User: The target is a MaoC domain protein from Alphaproteobacteria, possibly one domain of a longer chain, and the site mixes exposed charges with small nonpolar patches. How does a 94-residue minibinder grip a surface like that?

Target: MSGMYLEDFSPDQEFITAARTVTEADIVIFTGLSGDFNPLHVDEEYAKQTQHGTRIAQGLLGASIASGLVSQLGHLRGTALGFLGMTWRYTGVIRAGDTIHVRIIVKEARASASKPDRGVLVRQLDVLNQRDEVVQTGEWSVLMLTRPKAG

Starting binder: MRLADLTEAEARRRIRRLHRRLRRVIRRMERRGEAPPRDVRRARRLARRIATVAQAAGIPFEPDPQDVYDVGGYRFEIYRNAFAKRPLRDERRR

Structure prediction before any mutation:
């Protein structure tokens, strides 16, 4: 049931996640969770007057859904030790009804020199919509296990 | 039937059918010796559908690839419930 170990990743390796539709309910739940009541996300009459033409999802909701799609691949099940950080850019908007998936591109897999049982995996994540447009992108770094030595 | 209602057995059967289609796309590229962007996009779409079915049915990831193809300057790795693609280095140019 264990996922991949650090050695199983190599630079430029690409993975594709499942797709998920972002719903109005997702936006409402995230508004309540985050406290982000910006009228862009919650006021359809206001949002109609903007360049977006309707309410848009919070940017961080997109990142949150992306993390779930990546996690559900199971690549790091039992082998992730901790999320170290991320950079993130928004290159488009997500509206209710949009279907998104994530393209993962491995950027670096570096073993720790001082702790041989672990290292850092750096991945670029692109969030793509149903038209294959990148709407969010960035690099995520995770601390993870190296392969255990045979007995 | 909605994806949320699939049994594990039904999901695995659907994944096997999608895998056959994915392998056909990759083998077509292999026979031609190239990986045109149109065919790569088709392979990615099939991979996304496989991941979606697997996720809906709770099918766990298995880390060893079932098949590996080197074609058109890329390595394609087919997992039981996932797909990977990466460029190859051309060591002959050195």
């Amino acid at each position: 049931m264990s996922g991949m170990y650090l050695e199983d990743f190599s630079p430029d390796q690409e993975f594709i996640t499942a797709a998920r539709t972002v719903t109005e309910a997702d936006i409402v739940i995230f508004t309540g969770l985050s406290g982000d009541f910006n009228p862009l996300h919650v006021d359809e009459e206001y949002a109609k007057q903007t360049q977006h033409g309707t309410r848009i999802a919070q940017g961080l909701l997109g990142a949150s859904i992306a993390s779930g799609l990546v996690s559900q691949l199971g690549h790091l099940r039992g082998t992730a030790l901790g999320f170290l950080g991320m950079t993130w850019r928004y290159t488009g908007v997500i509206r209710a009804g949009d279907t998104i998936h994530v393209r993962i591109i491995v950027k670096e897999a570096r073993a720790s020199a001082s702790k041989p049982d672990r290292g850092v995996l750096v991945r670029q994540l692109d969030v793509l919509n149903q038209r294959d447009e990148v709407v969010q992108t960035g690099e995520w770094s995770v601390l993870m296990l190296t392969r255990p030595k045979a007995g | 039937m909605r994806l949320a209602d699939l049994t594990e057995a039904e999901a695995r059967r659907r994944i096997r059918r999608l895998h056959r289609r994915l392998r056909r796309v990759i083998r077509r590229m292999e026979r031609r010796g190239e990986a045109p962007p149109r065919d790569v996009r088709r392979a990615r779409r099939l991979a996304r559908r496989i991941a979606t079915v697997a996720q809906a049915a709770g099918i766990p990831f298995e880390p060893d690839p079932q098949d590996v193809y080197d074609v058109g300057g890329y390595r394609f790795e087919i997992y039981r419930n996932a797909f990977a693609k990466r460029p190859l280095r051309d060591e002959r140019r050195r």

Expert: It has to cover the nonpolar patches while giving polar groups partners to replace the water they lose. The binder lays its second helix over the target's Ile16 to Ala19 and runs its third strand alongside the target's Asp12 to Phe15. All structures and outcomes here are model predictions, so experiments might show different binding effects. The baseline is the best design so far, and each variant makes one change to it.

User: What happens with Arg48 to Glu, in the binder's second helix?

Expert: Arg48 rests on the target's Ile16, Ala19 and His101, hydrogen bonds to His101 and forms a salt bridge with Asp132. The variant scores below the baseline, and no reliable bound arrangement emerges. A likely cause is the negative charge brought close to Asp132.

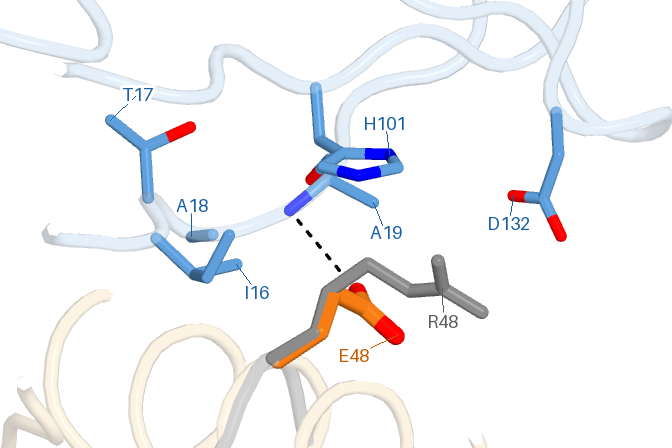
Arg48 to Glu near the target's Ile16, Ala19, His101 and Asp132, with the old side chain gray, the new one orange and target residues blue. Here and below, any dashes link polar atoms that lie close in one sampled model; the text goes by what most predictions agree on, which may be fewer bonds.

User: And Ala84 to Gly, in the third strand?

Expert: Ala84 sits against the target's Phe15. The result is about level with the baseline, so alanine stays. Glycine only grazes Glu14 and Phe15, and the binder's Ala51 loses contact with the target's Thr17. The methyl group apparently contributes little.

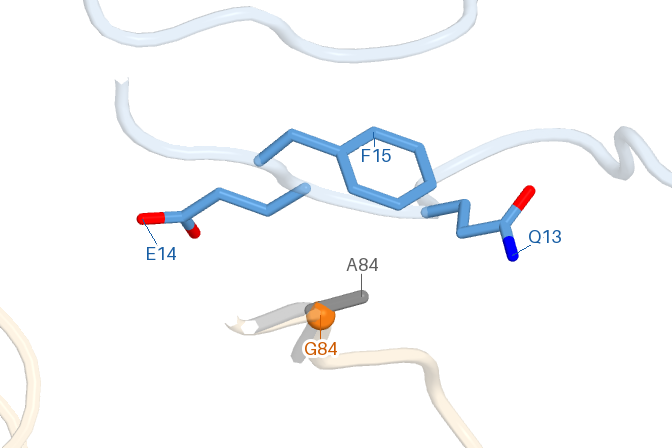
Ala84 to Gly, with the target's Gln13, Glu14 and Phe15.

User: What about Arg44 to Tyr?

Expert: Arg44, in the second helix, forms a salt bridge with the target's Glu14 and leans on Ile16, but lies near the target's positive Arg103. This variant scores above the baseline and takes its place. Tyrosine hydrogen bonds to Glu14 and still covers Ile16, plausibly satisfying both without repelling Arg103. Elsewhere, the binder's Arg89 gains a salt bridge to Asp12, while its Tyr79 leaves Phe15.

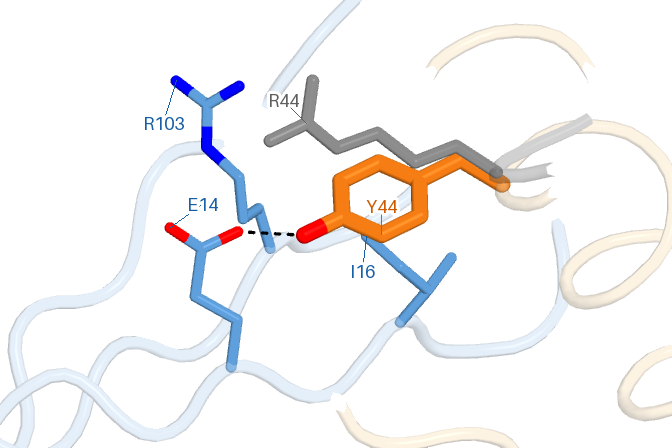
Arg44 to Tyr, with the target's Glu14, Ile16 and Arg103.

User: How does Gln55 to Tyr fare?

Expert: Gln55, farther along that helix, touches the target's Ala18 and Gln72. Tyrosine here scores below the baseline. It touches the same two residues, but the binder's Arg48 slips off Ala19, so the bulky ring may disturb how the helix sits.

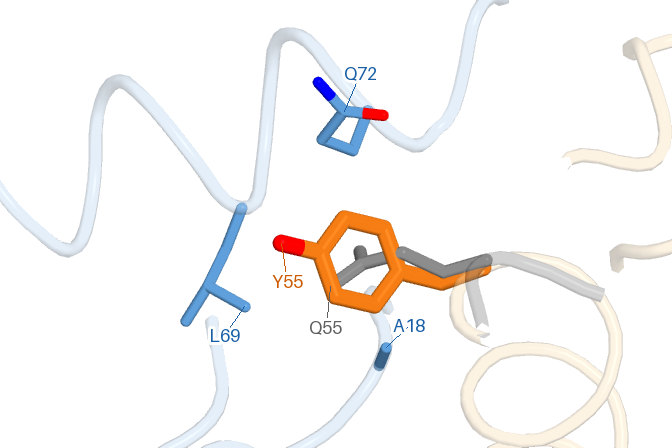
Gln55 to Tyr, with the target's Ala18, Leu69 and Gln72.

User: What does Arg86 to Leu do?

Expert: From the third strand, Arg86 hydrogen bonds to the backbone of the target's Asp8 and lies against Gln13. The change scores below the baseline. Leucine contacts Ser10 and Gln13, but its side chain cannot donate a hydrogen bond, which probably matters on this polar patch.

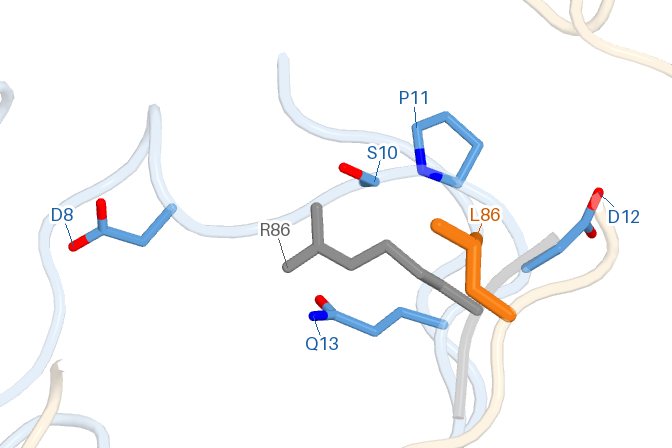
Arg86 to Leu, with the target's Asp8, Ser10 and Gln13.

User: And Tyr44 to Leu?

Expert: Tyr44 has its hydrogen bond to the target's Glu14 and its contact with Ile16. With leucine, the design scores below the baseline. Only the Ile16 contact survives, suggesting that nonpolar packing without a partner for Glu14 is not enough.

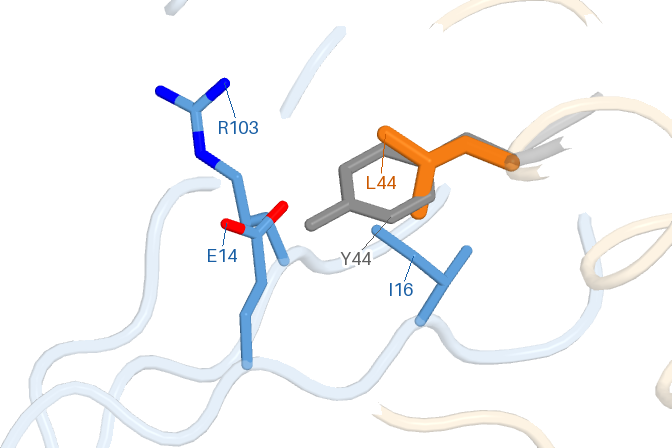
Tyr44 to Leu, with the target's Glu14, Ile16 and Arg103.

User: What about Arg80 to Gln?

Expert: Arg80 is in a binder loop and just brushes the target's Met1. The variant scores roughly even with the baseline and is not kept. Glutamine makes no lasting target contact, as fits a position on the fringe of the interface.

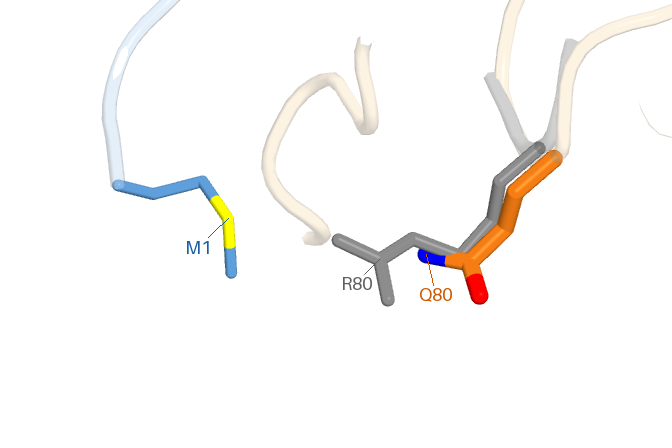
Arg80 to Gln, with the target's Met1.

User: How about Ala51 to Asn?

Expert: Ala51, in the second helix, presses against the target's Ala18. Asparagine scores far below the baseline, and the binder finds no dependable placement. The helix probably approaches too closely here to admit a larger, polar side chain.

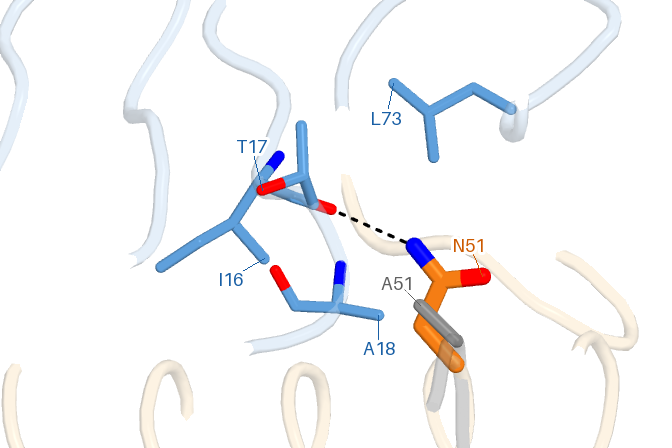
Ala51 to Asn, with the target's Ile16, Thr17, Ala18 and Leu73.

User: What happens with Ala84 to Ser?

Expert: Alanine's one contact is still the target's Phe15. Serine scores far above the baseline, and the new baseline carries both Tyr44 and Ser84. It keeps the Phe15 contact and adds a hydrogen bond to Gln13. The binder's Tyr44 now also packs against Glu14, while its Lys85 gives up a salt bridge to that residue. Since glycine made little difference, the added hydroxyl is the likely source of the gain.

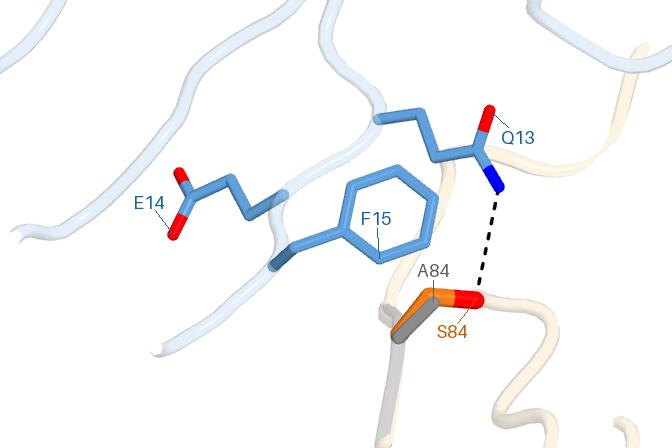
Ala84 to Ser, with the target's Gln13, Glu14 and Phe15.

User: And Tyr44 to Arg, with Ser84 in place?

Expert: Tyr44 hydrogen bonds to the target's Glu14 and lies against both Glu14 and Ile16. Restoring arginine scores far below the baseline. It touches Ile16, and both it and the binder's Lys85 form salt bridges with Glu14, but Ser84 loses its bond to Gln13. Tyrosine may therefore help hold the strand where serine can make that bond.

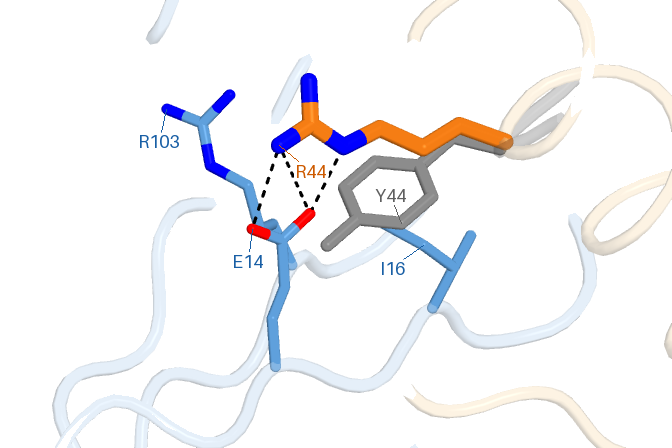
Tyr44 to Arg, with the target's Glu14, Ile16 and Arg103.

User: What does Pro87 to Ala do?

Expert: Pro87, in the third strand, rests on the target's Asp12. This variant scores far below the baseline. Alanine hardly reaches Asp12, and the binder loses the hydrogen bonds from Ser84 to Gln13 and from Arg86 to Asp8, although Lys85 regains its salt bridge. Proline restricts backbone rotation, so it may keep its neighbours aligned.

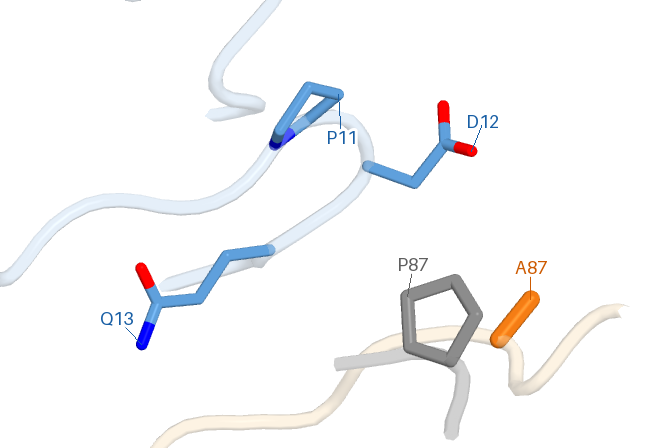
Pro87 to Ala, with the target's Pro11, Asp12 and Gln13.

User: And Pro87 to Trp?

Expert: This replaces the same proline on the target's Asp12, and it too scores far below the baseline. For all its size, tryptophan only skims Asp12. The binder's Tyr44 switches from Glu14 to His101, Arg48 leaves Ala19, and Tyr79 returns to Phe15. Bulk seems unable to stand in for proline's shape.

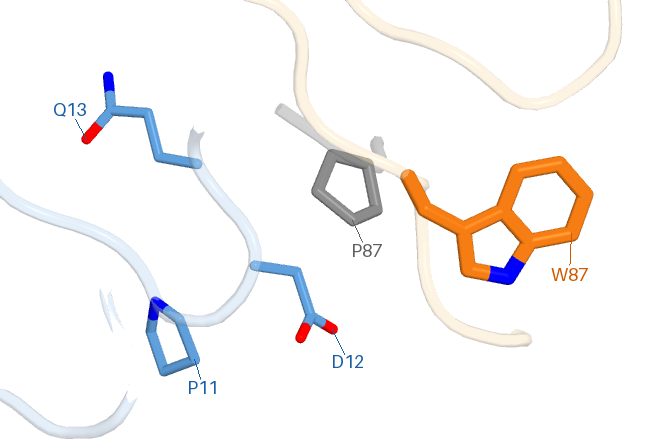
Pro87 to Trp, with the target's Pro11, Asp12 and Gln13.

User: What about Arg48 to Ser?

Expert: Arg48 still touches the target's Ile16 and Ala19, with its hydrogen bond to His101 and salt bridge to Asp132. The variant scores about the same as the baseline, so arginine remains. Serine trades all of that for a hydrogen bond to the backbone of Thr17. Arginine's contacts thus look replaceable, and glutamate's earlier result more likely reflects its charge than their loss.

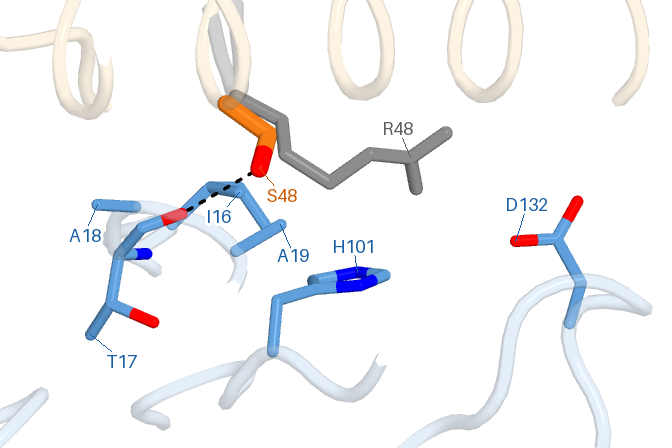
Arg48 to Ser, with the target's Ile16, Thr17, Ala19, His101 and Asp132.

User: How does Pro87 to Ser fare?

Expert: The contact at stake is again proline's with the target's Asp12. Serine scores far below the baseline and scarcely meets Asp12. The binder's Ser84 loses its bond to Gln13, and Arg86 loses its bonds to Asp8 and Ser10, though it still touches Ser10 and Lys85 regains its salt bridge. Small, large and polar replacements all suffer, which points to proline's ring and backbone constraint.

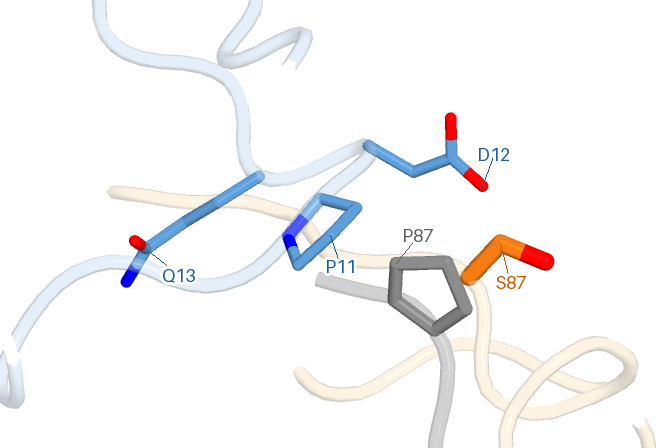
Pro87 to Ser, with the target's Pro11, Asp12 and Gln13.

User: And Phe61 to Ile?

Expert: Phe61 reaches from a binder loop to the target's Gly3, Met4, Gly74 and His75. Isoleucine scores far below the baseline, leaving no trustworthy model of the complex. A flat ring can probably lie across those glycine-containing loops in a way that a shorter, branched side chain cannot.

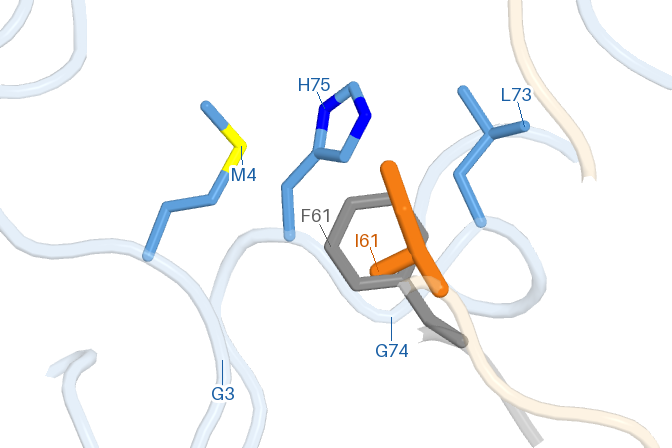
Phe61 to Ile, with the target's Gly3, Met4, Gly74 and His75.

User: Which design comes out best overall?

Expert: The one carrying Arg44 to Tyr and Ala84 to Ser. It scores far above the starting binder, and its interface is predicted with confidence.

Final binder: MRLADLTEAEARRRIRRLHRRLRRVIRRMERRGEAPPRDVRRAYRLARRIATVAQAAGIPFEPDPQDVYDVGGYRFEIYRNAFSKRPLRDERRR

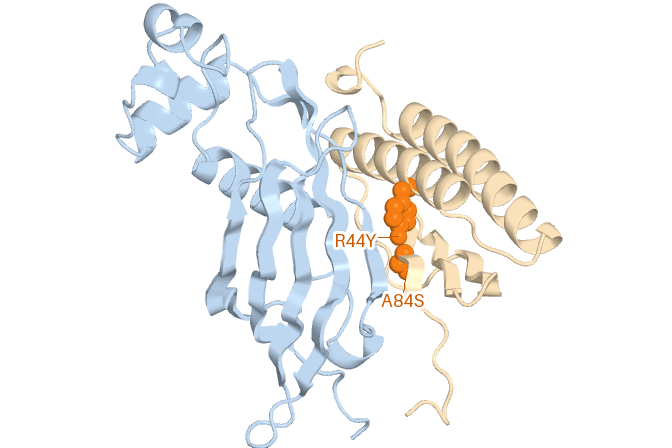
The whole final complex, with the target pale blue, the binder pale orange and the side chains that differ from the start as orange spheres.

User: So what does this target want from a binder?

Expert: Along the binder's third strand, the predictions favor a small hydroxyl side chain at 84 for the target's Gln13, a hydrogen bond donor such as arginine at 86 for Asp8 and Ser10, and proline at 87 against Asp12. Among them, the binder's Lys85 pairs backbone to backbone with Glu14.

On the second helix, they favor tyrosine at 44, serving both Glu14 and Ile16, a residue as small as alanine at 51 against Ala18, and glutamine over tyrosine at 55. Position 48 accepts arginine or serine. In the loops, phenylalanine is preferred at 61, while 80 seems to matter little. The binder's Thr52 and Glu77 also hydrogen bond to the target, but no variant tests them.

The predictions argue against negative charge at 48, arginine or leucine at 44, added bulk at 51 or 55, leucine at 86, and giving up Pro87 or the ring of Phe61. Around the target's Glu14, they favor close fit and neutral hydrogen bonds over extra salt bridges.